Designing a minibinder against a Bacteroidales LytTR domain protein

The starting design is a 93-residue minibinder that lays two helices against its target, an HTH LytTR-type domain-containing protein from Bacteroidales. Every structure and binding outcome here comes from computation, not measurement.

The target sequence is: MERHIIISKDAELVRIPQSSLVYVSAEGNYSYIVTRDGKKHLVTFQLGQIEDAINRQIDNEELLFLRIGRSLIINTEYIYLIDTSKQLLILSDFHGFQQELTASKEALTKLKAIIESTKND

The starting binder is: SAILAYLIYLRLMELVAEEIERRFERGELSEEEAEYLRDNYGDEVYDVYEALQDRPEKLEEVLESMPPKMREVIEKGMEKVAEELREAGIIPQ

In silico complex, binder last:
């Protein structure tokens, strides 16, 4: 059964199926949650609050979601391309959704290394 | 390894969160202090994770830049992670 990520604060509750969450990006003290349908949802939660909810509510020891620098959490099942020299990360569902993201060379190098290690297991 | 480093980061996140709540429940933190730590420890732990993969001088720089109570809970988490790694045989005694 697929797990959902639930984040609740004050009058706001967000409930998202695990597979529908593509990435989260920081926006000041708020975050954009980006879902598989390509919609961006501004929420009144900081990135760290969303990260904490993910880590507590799903078994993230399989590293399904990874934090990339201070500004991004990505769903690794959507990774299409990592190019560290271009500081480019492309997420895709190969069905009409595609998102190009920028992150530091250092952060993407770590991400690439993690992905390479899981493939070799 | 890159996976082990990230798993240590995730474990450190858990242990720091637990330490914040432990100190709050014991009356060692005000409501305002606990709220600040809860909202900001994730970014600081992430900076520690990055520093540990760079060099020792970077880690000290990151720790010195933190508010004292933040540094205390993070250092406690780091002690606990190190103990767990020793007990598991991942690092030497």
């Amino acid at each position: 059964m697929e797990r959902h990520i639930i984040i609740s604060k004050d009058a706001e509750l967000v409930r998202i199926p695990q597979s529908s969450l593509v990435y989260v990006s920081a926006e000041g003290n708020y975050s954009y949650i980006v879902t598989r349908d390509g919609k961006k949802h501004l929420v009144t939660f900081q990135l760290g609050q969303i990260e904490d909810a993910i880590n507590r509510q799903i078994d993230n020891e399989e590293l399904l979601f990874l934090r990339i620098g201070r500004s991004l959490i990505i769903n690794t099942e959507y990774i299409y391309l990592i190019d560290t020299s271009k500081q480019l990360l492309i997420l895709s569902d190969f069905h009409g959704f595609q998102q190009e993201l920028t992150a530091s060379k250092e952060a993407l190098t770590k991400l690439k290394a993690i992905i390479e290690s899981t493939k070799n297991d | 390894s890159a996976i082990l480093a990230y798993l240590i980061y995730l474990r450190l996140m858990e242990l720091v969160a637990e330490e914040i709540e432990r100190r709050f429940e014991r009356g060692e933190l005000s409501e305002e202090e606990a709220e600040y730590l809860r909202d900001n420890y994730g970014d600081e732990v992430y900076d520690v994770y990055e520093a540990l993969q760079d060099r020792p001088e970077k880690l000290e720089e990151v720790l010195e830049s933190m508010p004292p109570k933040m540094r205390e809970v993070i250092e406690k988490g780091m002690e606990k992670v190190a103990e767990e790694l020793r007990e598991a045989g991942i690092i030497p005694q």

On binder helix 1, A2, I3 and Y6 cover a largely hydrophobic target patch formed by L63, L66, A113, I114, S117 and T118. Y6 also hydrogen bonds to the backbone of target R67, and Y9 to target E51. On helix 2, Y41 hydrogen bonds to target D52, D43 and D47 pair with the target arginines R67 and R70, Y46 lies over target R67 and G69, and Y49 and Q53 rest against target K110. Each mutant alters the binder and is compared with the incumbent, the best design so far.

Q: What happens with A to L at position 2, Y to F at position 6 and D to F at position 39?

A: The mutant underperforms badly in silico. L2 keeps alanine's partners, and F39 settles against target N29 and Q46. F6, lacking a hydroxyl, loses the hydrogen bond to the target's R67 backbone, along with its contact with I114. That is a plausible cause, though the mutations are not separated.

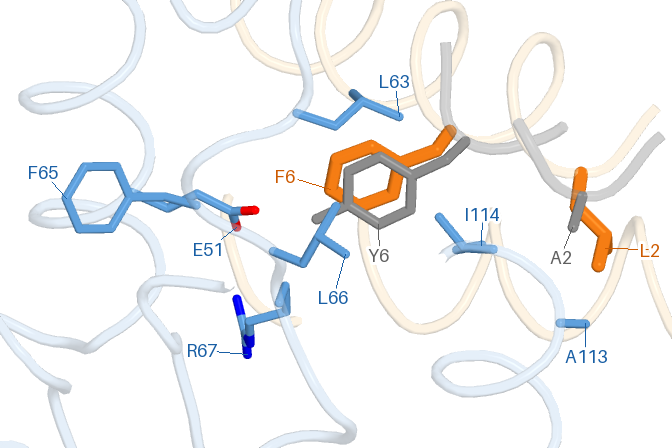
Y to F at position 6 and A to L at position 2, old side chains gray and new ones orange, with target residues including L63, L66, R67 and I114 in blue. The close-ups each come from a single predicted structure, whose polar contacts are dashed; the text follows the consensus of the predictions, so the two can differ.

Q: How about L to R at position 7, A to R at position 17 and Y to F at position 41?

A: The modelled interaction gets stronger, and this mutant becomes the incumbent. L7 only grazed the target, whereas R7 hydrogen bonds to the backbone of target E61. R17 reaches where alanine could not, forming a salt bridge with target D52 and lying against R56 despite their like charges. F41 trades its hydrogen bond to D52 for packing. The long arginines may help by reaching new partners, but the credit belongs to the set.

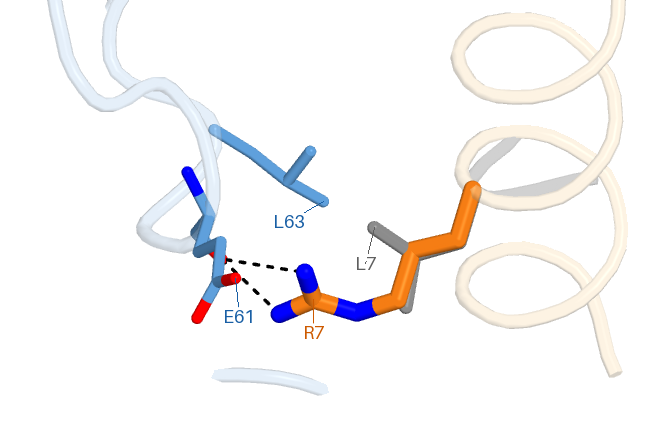
L to R at position 7, with target E61 and L63.

Q: What comes of I to V at position 3 with E to K at position 35?

A: Predicted binding is about the same, so the incumbent stays. The shorter V3 gives up target T118 but keeps L63, I114 and S117. Reversing the charge at position 35 removes a salt bridge to target K9. Neither lost contact seems essential.

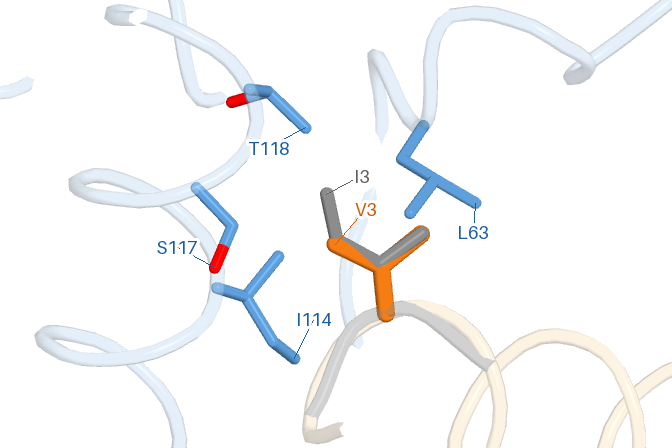
I to V at position 3, with target L63, I114, S117 and T118.

Q: And I to L at position 3 alone?

A: The mutant is level with the incumbent in silico and is not kept. Leucine holds target S117 and T118 while letting go of L63 and I114. This position appears to accept differently shaped aliphatic side chains.

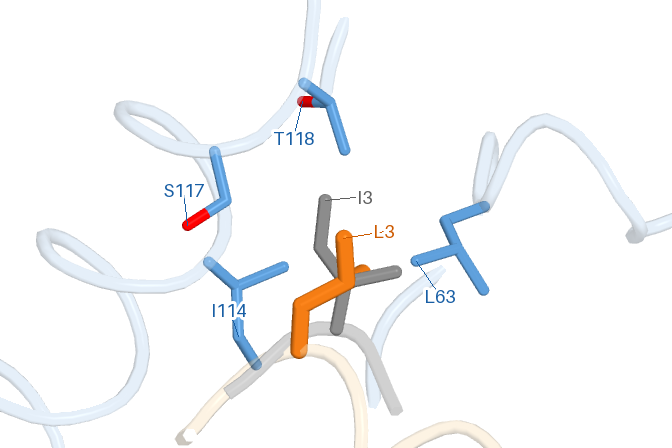
I to L at position 3, with target L63, I114, S117 and T118.

Q: What does Y to L at position 6 do?

A: It is predicted to diminish binding. Leucine still touches target L63, L66 and I114, but cannot hydrogen bond to the R67 backbone, and the binder's A2 and I3 each lose some packing. New hydrogen bonds from helix 2 do not compensate. Hydrophobic contact alone seems insufficient here.

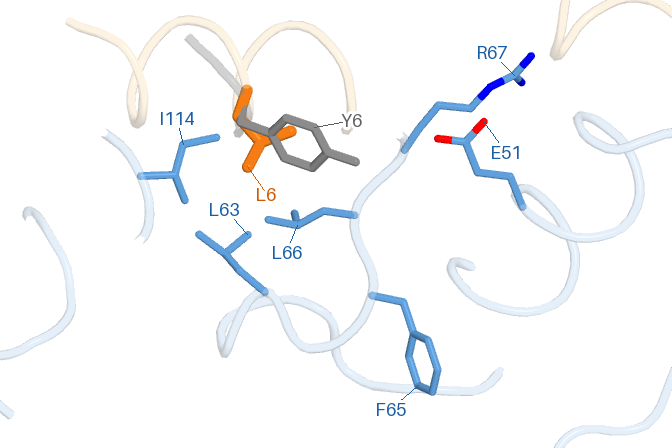
Y to L at position 6, with target L63, L66, R67 and I114.

Q: Suppose we combine A to I at position 2, L to T at position 10 and R to K at position 17?

A: The modelled interaction gets weaker. I2 meets target A113 and I114 as alanine did, and T10 gains contact with target N55. K17 preserves the salt bridge to target D52 but no longer packs against R56, although their charges remain close. Arginine's flat guanidinium group may suit that neighbour better, but any of these mutations could be responsible.

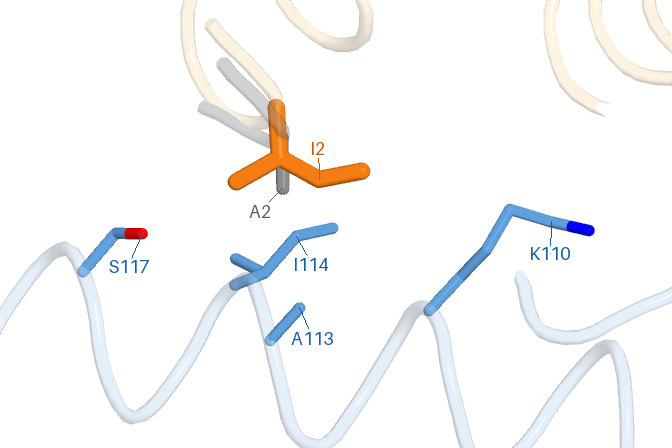
A to I at position 2, with target K110, A113, I114 and S117.

Q: What about M to F at position 13?

A: This mutant outperforms the incumbent in silico and replaces it. Methionine only brushed target E51 and D52, while phenylalanine packs against both. Even charged side chains have nonpolar stems, and a broad, rigid ring probably covers them well.

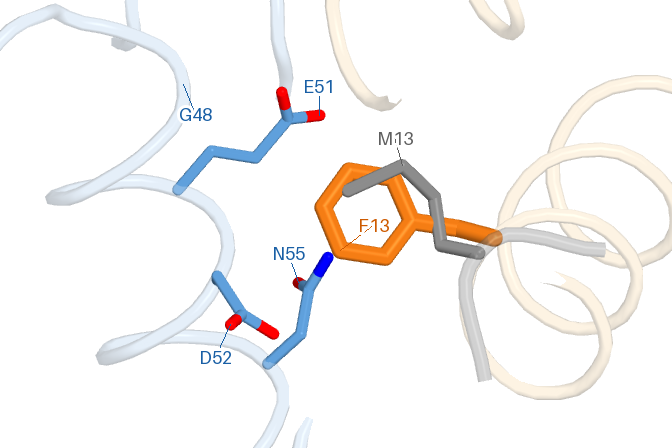
M to F at position 13, with target E51, D52 and N55.

Q: Where does I to L at position 3 with F to E at position 13 leave us?

A: Predicted binding weakens. L3 again leaves target L63. E13 hydrogen bonds to target N55, but gives up the ring's packing and brings a negative charge close to D52. Since L3 was neutral on the previous incumbent, the glutamate is the likelier cause.

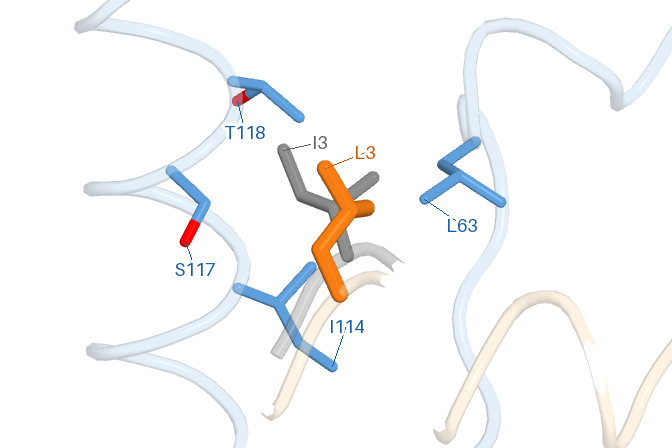
I to L at position 3, with target L63, I114, S117 and T118.

Q: How does F to L at position 13 compare?

A: The modelled interaction is essentially unchanged, and F13 stays. Leucine packs on target E51 but not D52, and the binder's Y9 regains packing on E51. A nonpolar side chain can apparently serve here without being aromatic, though methionine's showing suggests that shape matters.

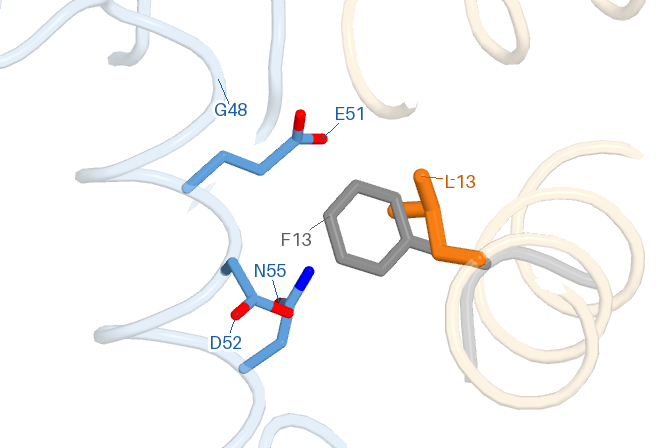
F to L at position 13, with target E51, D52 and N55.

Q: What follows from Y to Q at position 9, R to Q at position 17 and Y to Q at position 49?

A: The mutant underperforms by a wide margin in silico, and it cannot be placed reliably on the target. The replaced residues supplied a hydrogen bond to target E51, a salt bridge to D52 and packing on K110. Removing such scattered supports together may be too much, but there are no trustworthy new contacts to judge by.

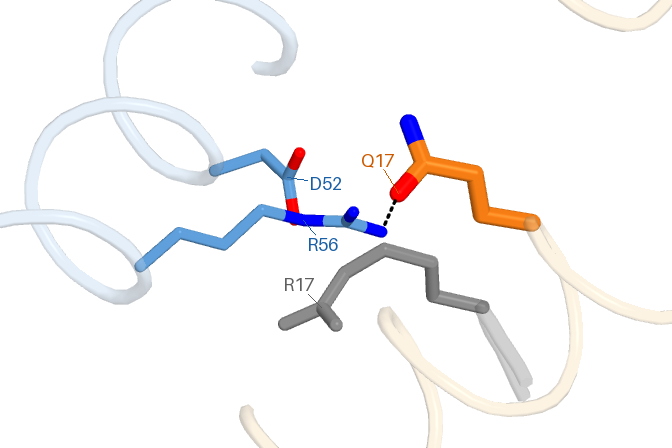
R to Q at position 17, with target D52 and R56.

Q: Now take A to Q at position 2, R to Y at position 7 and G to I at position 42. What results?

A: Together they are predicted to diminish binding sharply. Q2 shifts from target I114 to K110, Y7 retains the hydrogen bond to the target's E61 backbone and adds L63, and I42 presses on target G48 and D52. Meanwhile, the binder's Y49 and Q53 leave K110. Bulk in place of glycine may disturb how helix 2 sits, though that mutation is not tested alone.

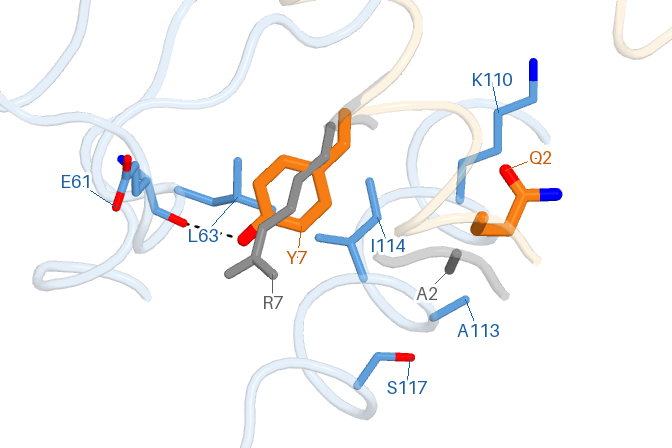
A to Q at position 2 and R to Y at position 7, with target E61, L63, K110 and I114.

Q: What of F to L at position 13, R to T at position 17 and E to W at position 50?

A: The modelled interaction gets much weaker. L13 now only skims target E51 and N55, the short T17 loses the salt bridge to target D52, and W50 makes scarcely more contact than glutamate did. L13 alone was tolerated, so suspicion falls on the other mutations or the combination.

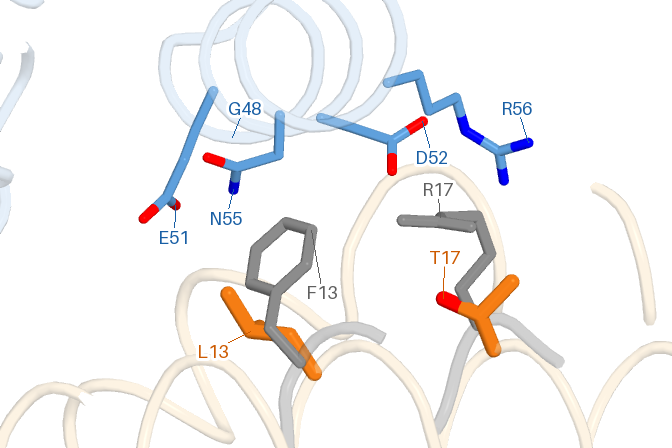
F to L at position 13 and R to T at position 17, with target E51, D52, N55 and R56.

Q: How does Y to M at position 6 fare?

A: It underperforms in silico. Like leucine, methionine keeps target L63, L66 and I114 and loses the hydrogen bond to the R67 backbone. This supports the inference that tyrosine offers more than hydrophobic bulk.

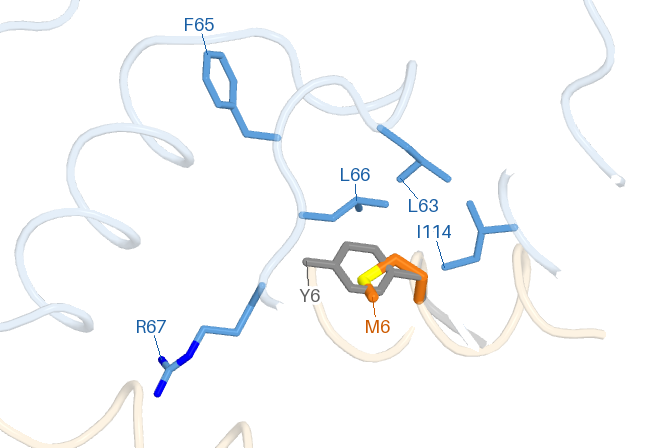
Y to M at position 6, with target L63, L66, R67 and I114.

Q: And A to D at position 2 with D to T at position 43?

A: Predicted binding hardly moves, and the incumbent stands. D2 lies against target K110 and A113, leaving I114. T43 exchanges salt bridges with target R67 and R70 for a hydrogen bond to R67. Those salt bridges may be dispensable, or the mutations may offset each other.

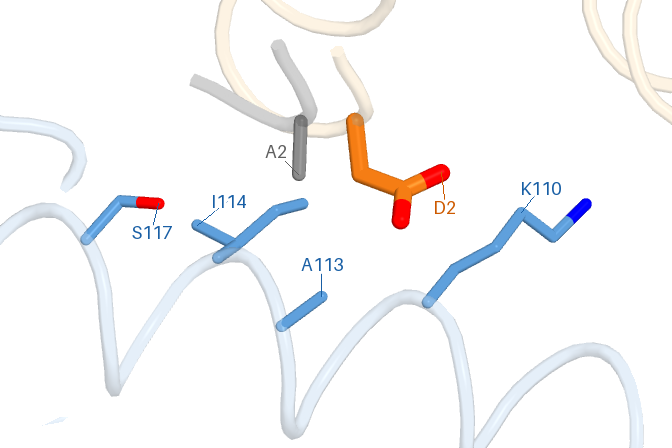
A to D at position 2, with target K110, A113 and I114.

Q: What is the effect of E to K at position 44 and P to S at position 67?

A: The pair is predicted to boost binding and gives a new incumbent. Neither original residue held the target steadily, nor does S67 in its binder loop, and K44 actually brings a like charge near target R70. Elsewhere, the binder's R7, Y9 and D39 gain packing on target L63, E51 and Q49, respectively. The mutated residues' own contacts do not explain the gain, which may be indirect.

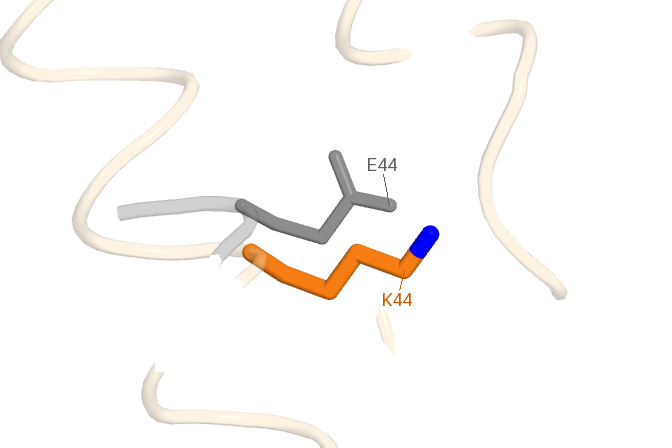
E to K at position 44, with no target residue close enough to be drawn.

Q: What does Q to M at position 53 bring?

A: The two designs are comparable in silico, so Q53 remains. Methionine packs on target K110 just as glutamine does, suggesting that this contact does not need the amide.

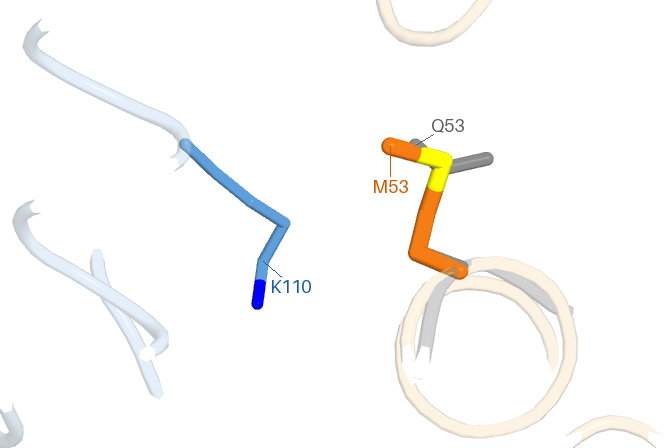
Q to M at position 53, with target K110.

Q: What happens with Y to R at position 6 and Q to H at position 53?

A: The modelled interaction becomes far weaker. H53 still touches target K110. R6 keeps the hydrogen bond to the target's R67 backbone but loses L66, and the binder's R7 slips off target L63. A charge probably suits this hydrophobic patch poorly even with the bond intact, although H53 may contribute.

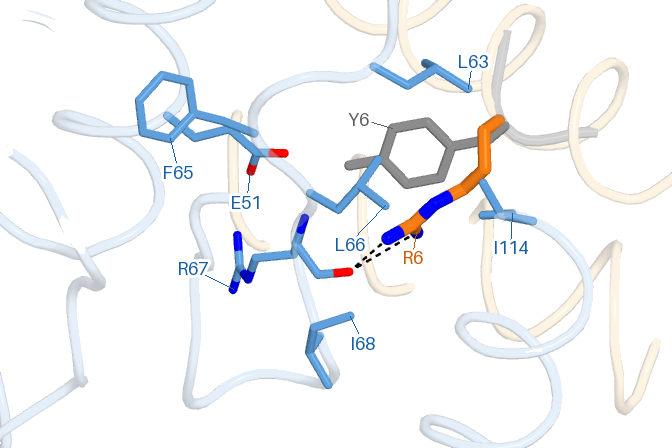
Y to R at position 6, with target L63, L66, R67 and I114.

The best design overall carries R7, F13, R17, F41, K44 and S67. It far outperforms the starting design in silico, and its interface is predicted with confidence.

Its sequence is: SAILAYRIYLRLFELVREEIERRFERGELSEEEAEYLRDNFGDKVYDVYEALQDRPEKLEEVLESMSPKMREVIEKGMEKVAEELREAGIIPQ

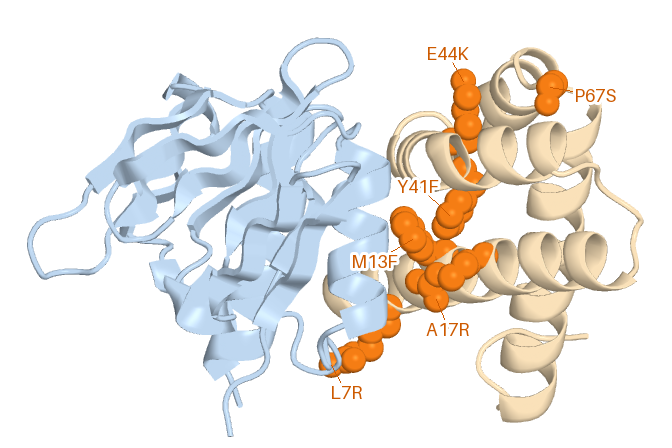
The whole final complex, with the target pale blue, the binder pale orange and the side chains that differ from the start as orange spheres.

What the predictions favor most clearly is tyrosine at binder position 6, which both covers the target's L63, L66 and I114 and hydrogen bonds to its R67 backbone. Beside it, position 3 accepts isoleucine, leucine or valine. Position 13 favors phenylalanine or leucine against target E51. Arginines at positions 7 and 17, reaching target E61 and D52, belong to the favored design, though neither is tested alone.

The modelled interface also rests on the binder's Y9 at target E51, Y46 at R67 and G69, D43 and D47 at the target arginines, and Y49, Q53 and D54 at K110. Of these, positions 43 and 53 show some tolerance. The predictions argue against replacing Y6 and, less directly, against an acid at position 13, a shorter side chain at position 17 or bulk at position 42.